# A minibinder on a cyanobacterial SH3 domain-containing protein

The surface covered by the binder was made mostly of loops, with exposed aromatic rings and prolines at one end and a more polar, partly basic patch at the other. It belonged to an SH3 domain-containing protein from Cyanobacteriota, and an 87-residue minibinder lay across it with a five-stranded sheet.

Target sequence: MLSLPLPAWADTVVPVDRLRTQLQGRTQVPIVLPSKLPEADSLYSNITSNRPDGYEVSFTYTPDCQGTPCTWGYFSAQLGGSVDTDPGSPQDTIEAITLANGIQGYFTNSCGAYCTAQASWLSQGVLYSASVKNGRRETVIALANSALQTARPSASTATLTSRDPGSRINIRDRANLQSPVRHYGLSGDSVRILAQAIGSDQQTWYQVQFTSSGATGWVRGDFVRF

Starting binder sequence: MTLEELLEILKGKLKDEGITYILAGRTLLVHIYIANNPDFEVEIKIAILDGKLYAVIFRSNKYEYKEYSLEELIKLIKELVEEAKKQ

Predicted complex (target, then binder):
């Protein structure tokens, strides 16, 4: 815990409209970008990857940055991406977290010569990741939340399904079988997909919102039909 | 003292190709990295607040935040560079 006053570093405002315009036409994934870079002023935003299945924006201390010494952080999207839960060293951490708007995600801190602190979440099969080189947990979460608070929810709808149409489908607090059941659904219920994750059971789980009631929770992917 | 003045002092007293200085807004970044020791990197973010030097030092997944005198800061950077070269 710091006992001295922190320096008053301002935030960098991200040129979201410019970046979105530059990304459009190549990437096919929904474009989500942070609106500000916390506790870092005068940073530059550079598109370093723009592909049909994803993109990456780097945030750098210099406009012509060619490597990690001048890099502050990154924001990226990858269709079919997954959270790396295999620690590379004893110093690495992996933590399930709740982000803005109740979105379930992960905080990871992966270390080598330097550490990369990352907050990530899945939305409609796309892994979105906010990363800060040597970042504090709070800074990385604020970066991710900046992106989530400016994104409009993209409501993919789906239908709950089961082999037995009369049986209840458990809707849980978290993406695993040990978490409490919040609600029950039935085969045929209409839901919006808010997020997805790979659970500890190695199964895909979806965070859903019932269109009829607005109730939310996690359901195993074999009960979801698009 | 301004961050620009601090930068000039550090460049004059700490001449080493393993040290990179970047001045960005209200932050002076000092990066220590020697290519033949790729597992060792130090990042120092320096601010001046009310005439006092504050630095956040990141090394080996550890943060250290404190106020430094100019002499303390120069000594620290010299020690870190020598540590980086010992591989």
């Amino acid at each position: 815990m710091l006992s001295l006053p922190l320096p008053a570093w301002a935030d960098t405002v991200v040129p979201v409209d410019r970046l979105r315009t530059q990304l459009q036409g190549r990437t096919q994934v929904p474009i989500v970008l942070p609106s500000k870079l916390p506790e870092a002023d005068s940073l530059y935003s550079n598109i370093t990857s723009n592909r049909p299945d994803g993109y990456e924006v780097s945030f750098t201390y210099t406009p012509d940055c060619q490597g990690t010494p001048c890099t502050w952080g990154y924001f990226s999207a990858q269709l079919g991406g997954s959270v790396d839960t295999d620690p590379g060293s004893p110093q690495d951490t992996i933590e399930a977290i709740t982000l803005a708007n109740g979105i379930q995600g992960y905080f990871t801190n992966s270390c080598g010569a330097y550490c990369t602190a990352q907050a990530s979440w899945l939305s409609q099969g796309v892994l979105y990741s906010a990363s800060v080189k040597n970042g504090r947990r709070e800074t990385v979460i604020a970066l991710a939340n900046s992106a989530l608070q400016t994104a409009r929810p993209s409501a993919s709808t789906a239908t709950l399904t089961s082999r037995d149409p009369g049986s209840r489908i458990n809707i849980r607090d978290r993406a695993n079988l040990q978490s409490p059941v919040r609600h029950y659904g039935l085969s045929g219920d209409s839901v919006r997909i808010l997020a997805q994750a790979i659970g500890s059971d190695q199964q895909t789980w979806y965070q859903v919102q019932f269109t009829s009631s607005g109730a939310t929770g996690w359901v195993r992917g074999d009960f979801v039909r698009f | 003292m301004t961050l620009e003045e601090l930068l000039e002092i550090l460049k004059g007293k700490l001449k080493d190709e393993g040290i990179t200085y970047i001045l960005a807004g209200r932050t002076l970044l000092v990066h220590i990295y020697i290519a033949n020791n790729p597992d060792f990197e130090v990042e120092i973010k320096i601010a001046i607040l009310d005439g006092k030097l504050y630095a956040v030092i990141f090394r080996s997944n550890k943060y250290e935040y404190k106020e430094y005198s100019l002499e303390e800061l120069i000594k620290l950077i010299k020690e870190l560079v020598e540590e980086a070269k010992k591989q």

All structures and binding effects described here were computed, not measured in a laboratory. Each step made one or more replacements in the baseline, the best design up to that point. Replaced residues always belonged to the binder, and the residues they touched belonged to the target.

## The rim at Ala113 and the surface around Trp9

The first step changed Asp39 to Asn, in a loop that only grazed the target's Ala113. Predicted affinity was higher, and this design became the baseline. Asn39 lightly touched Gly112 and Ala113, while the binder's His31 gained a hydrogen bond to the backbone of the target's Pro69. Removing a negative charge may have helped, but such faint local contacts did not explain the gain.

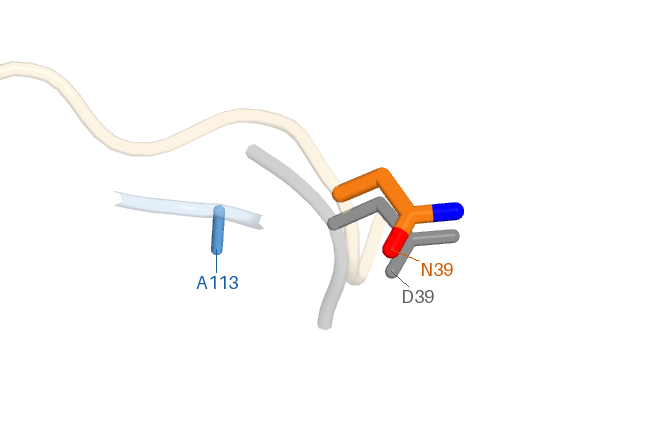
Asp39 to Asn near Ala113, with the old side chain in gray, the new one in orange and the target in blue. These views use one predicted model apiece and draw its polar contacts as dashes; the text follows the consensus of the predictions, so the two can differ.

The next step combined Arg26 to Asn, Leu29 to Phe, Asn39 to Phe and Tyr65 to Ile. Arg26, in a loop, had formed a salt bridge with the target's Asp41, and Asn39 had sat at the rim. Leu29 on strand 2 had rested on Tyr61, and Tyr65 on strand 5 against Pro5 and Leu6. Predicted binding was greatly reduced. No reliable pose emerged, and no single replacement could be blamed.

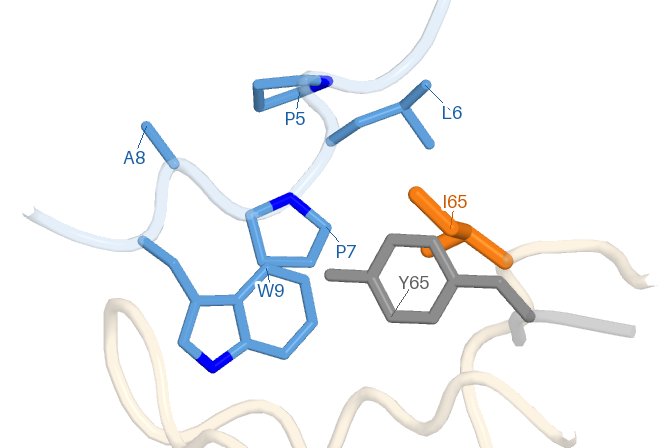
Tyr65 to Ile beside the target's Pro5, Leu6, Pro7 and Trp9.

Thr27 to Val altered a strand 2 residue that had hydrogen-bonded to the target's Trp9 and touched Tyr61. It was predicted to be harmful. Valine lay against both rings but lost the hydrogen bond. Because the two side chains are nearly the same size, the missing hydroxyl was the likely cause.

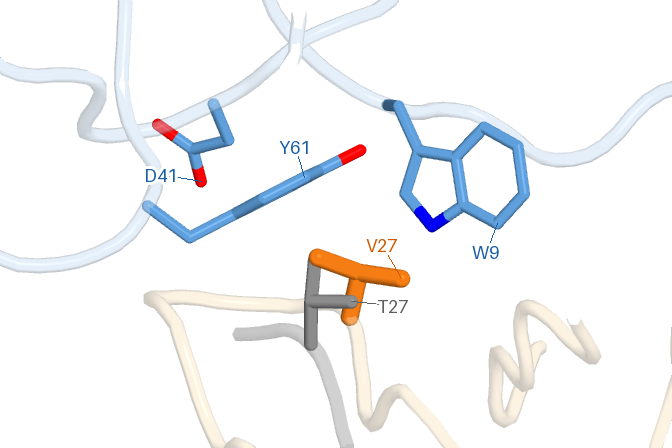
Thr27 to Val among the target's Trp9, Asp41 and Tyr61.

Arg26 to Lys, Ala47 to Leu, Phe58 to Ala and Tyr63 to Arg came together. Arg26 had engaged the target's Ala8 and Asp41, and Ala47 on strand 3 had touched Trp9. Phe58 on strand 4 had covered Cys115 and Asn134, and Tyr63 on strand 5 had leaned on Arg136. The combination came out ahead in the prediction and was carried forward. Lys26 made backbone hydrogen bonds with Trp9 and Asp41, Leu47 lay against Trp9, Ala58 still touched Asn134, and Arg63 bonded to the Asn134 backbone. Fuller coverage of the tryptophan ring may have contributed, although the credit belonged to the group.

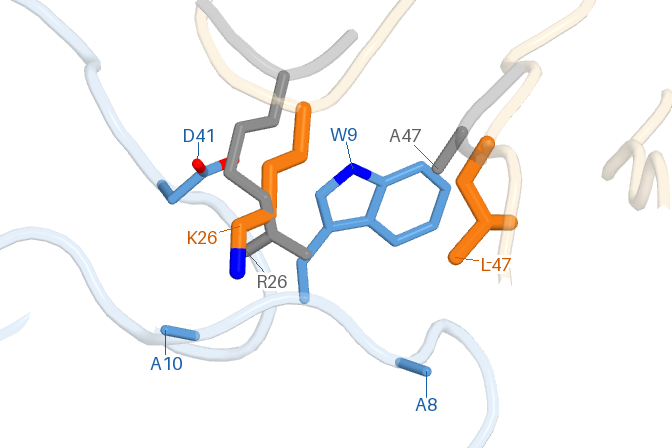
Arg26 to Lys and Ala47 to Leu near the target's Ala8, Trp9 and Asp41.

## From Pro69 to the Cys111–Cys115 segment

The following step made His31 to Leu, Leu47 to Trp and Ser60 to Thr. His31 on strand 2 had touched the target's Pro69, Leu47 had met Trp9, and the loop residue Ser60 had skimmed the surface around Ala113. Predicted affinity was lower. Leu31 and Thr60 stayed near the same partners, and Trp47 reached Pro7 as well as Trp9. However, the binder's Lys26, Thr27 and Lys45 all lost interactions with Trp9, suggesting that the bulky new ring had disturbed its neighbors.

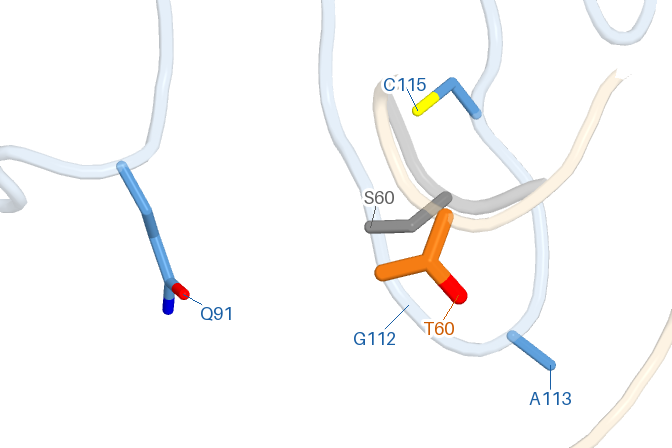
Ser60 to Thr beside the target's Gln91, Gly112, Ala113 and Cys115.

Leu29 to Tyr, Lys45 to Gln, Asn61 to Gly and Arg63 to Met were tried next. Leu29 had rested on the target's Tyr61, and Lys45, on strand 3, against Trp9. The loop residue Asn61 had brushed Gln91, Cys111 and Cys115, and Arg63 had contacted Asn134 and Arg136. The variant came out far behind in the prediction. With no dependable pose, the cause remained open, though this was another loss involving a ring at position 29.

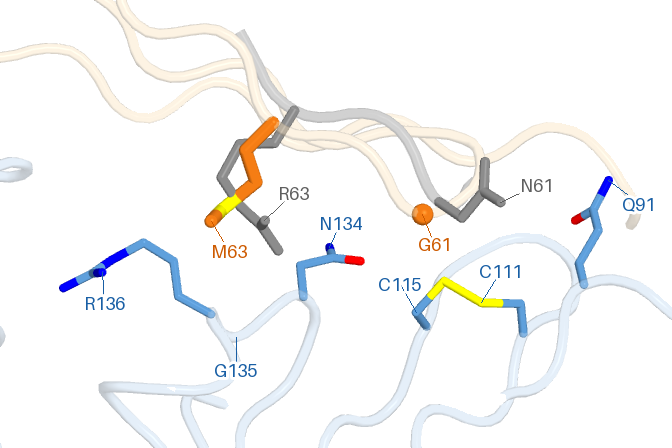
Arg63 to Met and Asn61 to Gly, laid onto the baseline pose near the target's Gln91, Cys111, Asn134 and Arg136.

## The Asp41 loop and the amino-terminal stretch

Another step joined Gly25 to Leu, Lys26 to Leu, Leu29 to Val and Tyr65 to Asn. Gly25 had barely met the target's Asp41 and Ser42, Lys26 had made backbone bonds with Trp9 and Asp41, Leu29 had touched Tyr61, and Tyr65 had touched Leu6. The set was expected to reduce affinity sharply. The new leucines lay against Ser42 and Asp41, Val29 and Asn65 kept the old partners, and the backbone bonds at position 26 disappeared. Losing a flexible glycine, placing greasy groups on a polar patch and shortening residue 29 were all plausible costs.

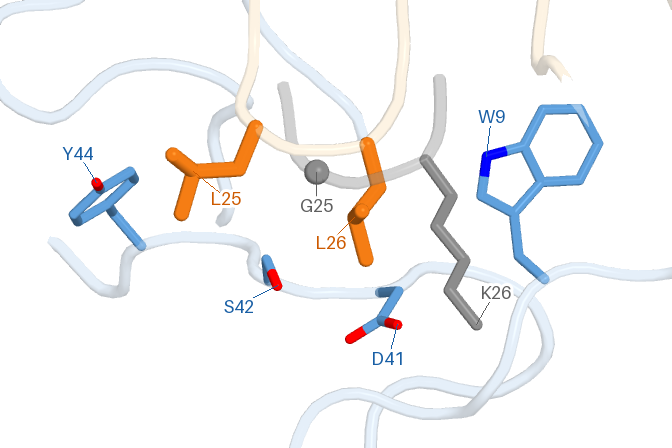
Gly25 to Leu and Lys26 to Leu beside the target's Trp9, Asp41 and Ser42.

Thr27 to Leu returned to the residue that touched and hydrogen-bonded to the target's Trp9. Predicted binding was reduced. Leucine kept the nonpolar contact without the bond, and the binder's Lys26 lost its hold on Trp9 and Asp41. As with valine, a purely hydrophobic side chain seemed a poor substitute for the hydroxyl.

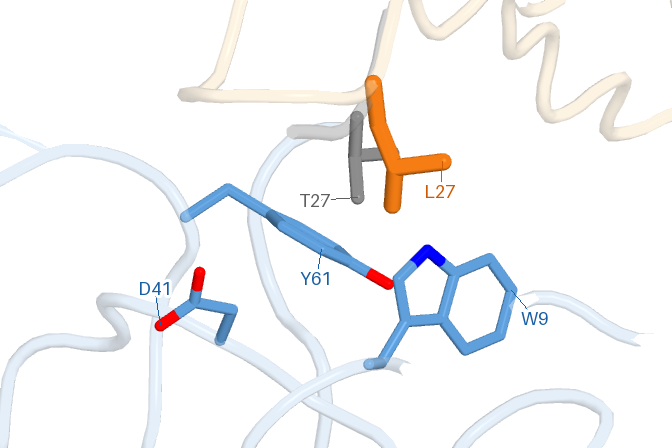
Thr27 to Leu among the target's Trp9, Asp41 and Tyr61.

Tyr65 to Glu exchanged a ring that had lain against the target's Leu6 for an acid. It was predicted to be harmless, but offered no gain, so the baseline kept tyrosine. Glu65 still touched Leu6, suggesting that this contact did not require an aromatic group.

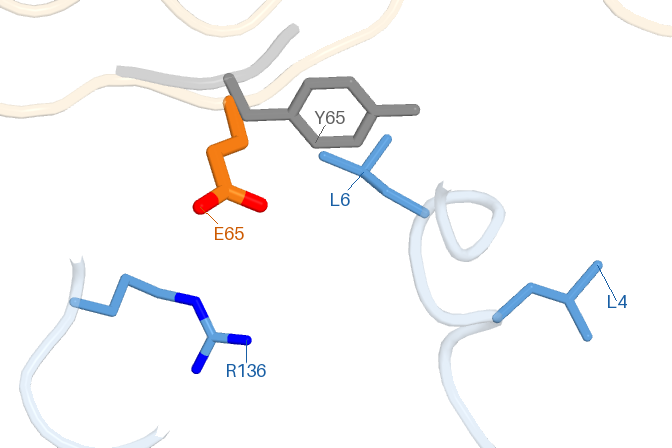
Tyr65 to Glu near the target's Leu4, Leu6 and Arg136.

## Pro7, Gln91 and their surroundings

Leu49 to Asp, Ser60 to Pro and Asn61 to Phe formed the next step. Leu49 on strand 3 had lacked a steady partner, while Ser60 and Asn61 had only skimmed the region around the target's Gln91 and Cys115. Predicted binding was improved, and all three entered the baseline. Asp49 touched Pro7, Pro60 remained peripheral, and Phe61 settled against Gln91 and Cys111. The binder's Glu41 also gained a backbone-to-backbone hydrogen bond with Ala113. A stiffer loop presenting a broad ring could have fitted this surface better, although none of the replacements was tested alone.

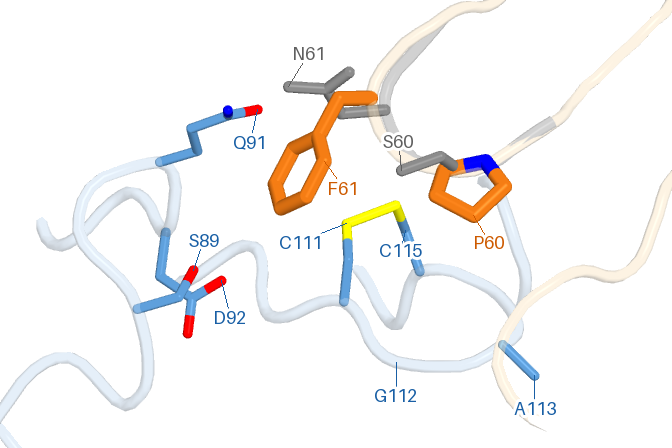
Ser60 to Pro and Asn61 to Phe beside the target's Gln91, Cys111, Ala113 and Cys115.

Lys26 to Arg restored the starting residue where lysine had made backbone bonds with the target's Trp9 and Asp41. Predicted binding was essentially unchanged, and lysine stayed. Arginine traded those bonds for a salt bridge with Asp41, apparently an even exchange.

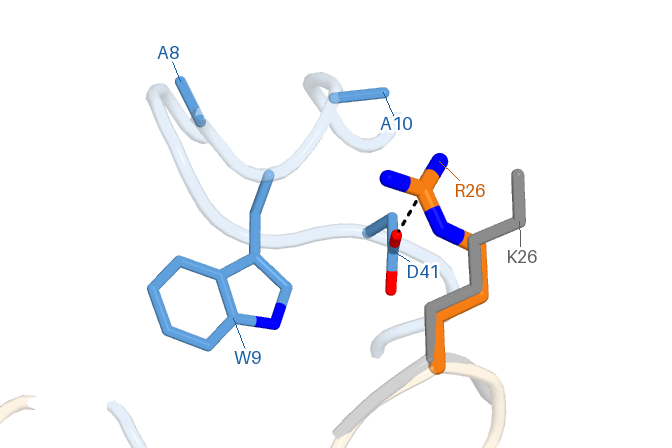
Lys26 to Arg near the target's Ala8, Trp9 and Asp41.

Lys26 to Arg and Tyr65 to Glu were then combined with Leu29 to Ile and Phe61 to Asn. Lys26 had bonded to the target's Trp9 and Asp41, Tyr65 had met Leu6 and Pro7, Leu29 had touched Tyr61, and Phe61 had covered Gln91 and Cys111. Predicted affinity was lower. Arg26, Glu65 and Ile29 still touched Asp41, Leu6 and Tyr61, respectively, but Asn61 hardly reached its partners. Since the first two replacements had each been neutral alone, suspicion fell on the reshaped residue 29 and the lost ring at 61.

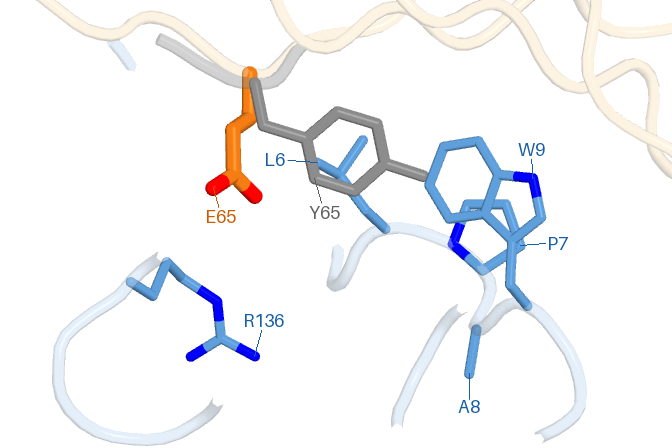
Tyr65 to Glu beside the target's Leu6, Pro7, Trp9 and Arg136.

## Lys133 and Tyr61

A further step made Leu29 to His, Glu41 to Leu, Leu47 to Ala and Pro60 to Gly. The loop residue Glu41 had bonded to the target's Ala113 and formed a salt bridge with Lys133. Leu29 had touched Tyr61, Leu47 had covered Pro7 and Trp9, and Pro60 had grazed Ala113. The set was predicted to be very harmful and gave no trustworthy pose. Loss of the acid, poorer packing and a looser loop could each have contributed.

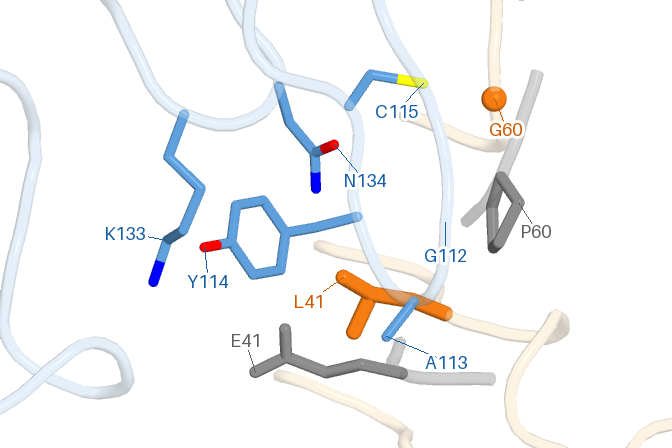
Glu41 to Leu and Pro60 to Gly near the target's Ala113, Cys115 and Lys133.

Glu41 to His, Leu47 to Gln and Arg63 to Ile altered the residues facing the target's Lys133, Trp9 and Arg136, respectively. Predicted affinity was much lower. The binder shifted, with His41 touching Ala113 but making no salt bridge, Ile63 meeting Asn134, and Gln47 touching Trp9 and bonding to the backbone of the target's Glu39. Removing the repulsion between the arginines apparently did not offset a lost ion pair and a more polar neighbor for Trp9.

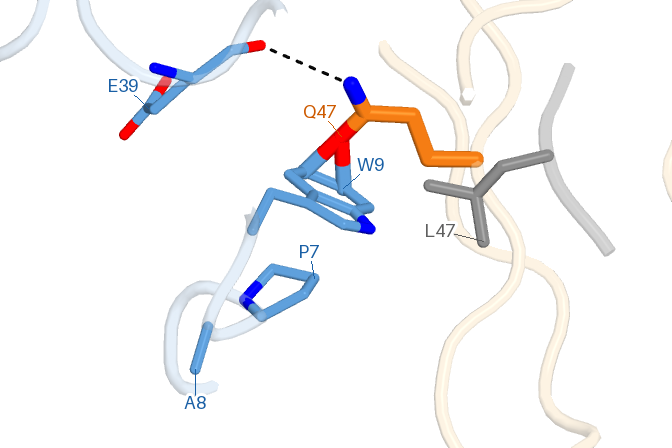
Leu47 to Gln among the target's Pro7, Trp9 and Glu39.

Leu29 to Ala, Glu41 to Ala and Lys45 to Ser shortened the side chains that had met the target's Tyr61, Lys133 and Trp9. Predicted binding was severely reduced. No convincing pose was found, plausibly because separate parts of the interface lost support at once.

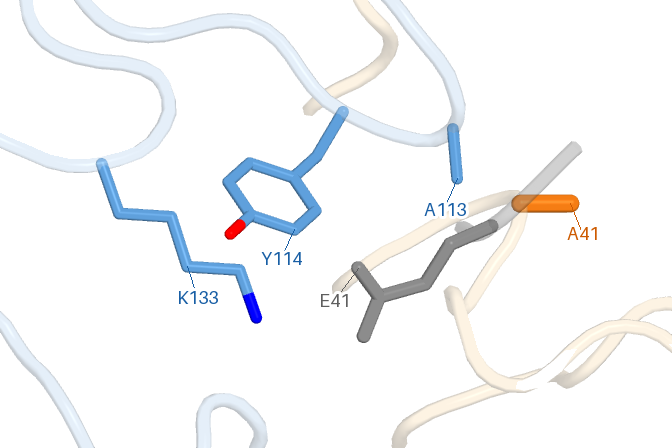
Glu41 to Ala, laid onto the baseline pose beside the target's Ala113, Tyr114 and Lys133.

Leu29 to Ala was then made alone, at the contact with the target's Tyr61. It came out far behind in the prediction. Alanine made no steady contact with the target, so leucine's reach to the ring appeared essential. This replacement by itself could have accounted for much of the preceding loss.

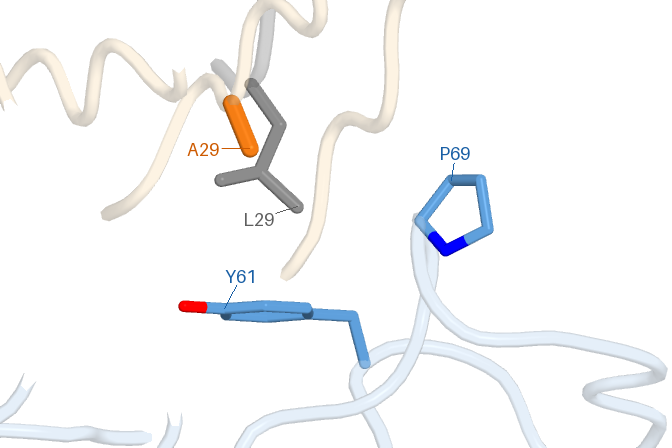
Leu29 to Ala near the target's Tyr61 and Pro69.

## The whole interface

The best design was the baseline that took in Asp49, Pro60 and Phe61, having already acquired Asn39, Lys26, Leu47, Ala58 and Arg63. Its modelled interface was confident, and its predicted affinity was much higher than that of the starting binder.

Final binder sequence: MTLEELLEILKGKLKDEGITYILAGKTLLVHIYIANNPNFEVEIKILIDDGKLYAVIARPFKREYKEYSLEELIKLIKELVEEAKKQ

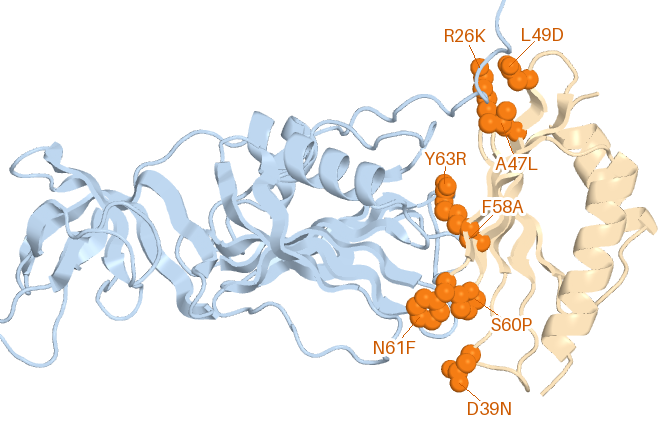
The final complex, with the target in pale blue, the binder in pale orange and the side chains that differ from the start as orange spheres.

The predictions most clearly favored leucine at binder position 29, against the target's Tyr61, and a small hydroxyl-bearing residue at 27, bonded to Trp9. Every design that replaced either fell behind, although at 29 only alanine was tested alone.

Evidence from combined replacements also favored a medium-sized hydrophobic side chain at 47 over the target's Pro7 and Trp9, an acid at 41 facing Lys133, and proline at 60 followed by an aromatic ring against Gln91 and Cys111. The binder's Glu43, which also paired with Lys133, was never varied. At the edges, the predictions preferred neutral asparagine to aspartate at 39, accepted lysine or arginine at 26, and tolerated tyrosine or glutamate at 65. They argued against shortening residue 29, making 27 purely hydrophobic and, less certainly, removing the charge at 41, crowding Trp9 or putting greasy side chains beside the target's Asp41.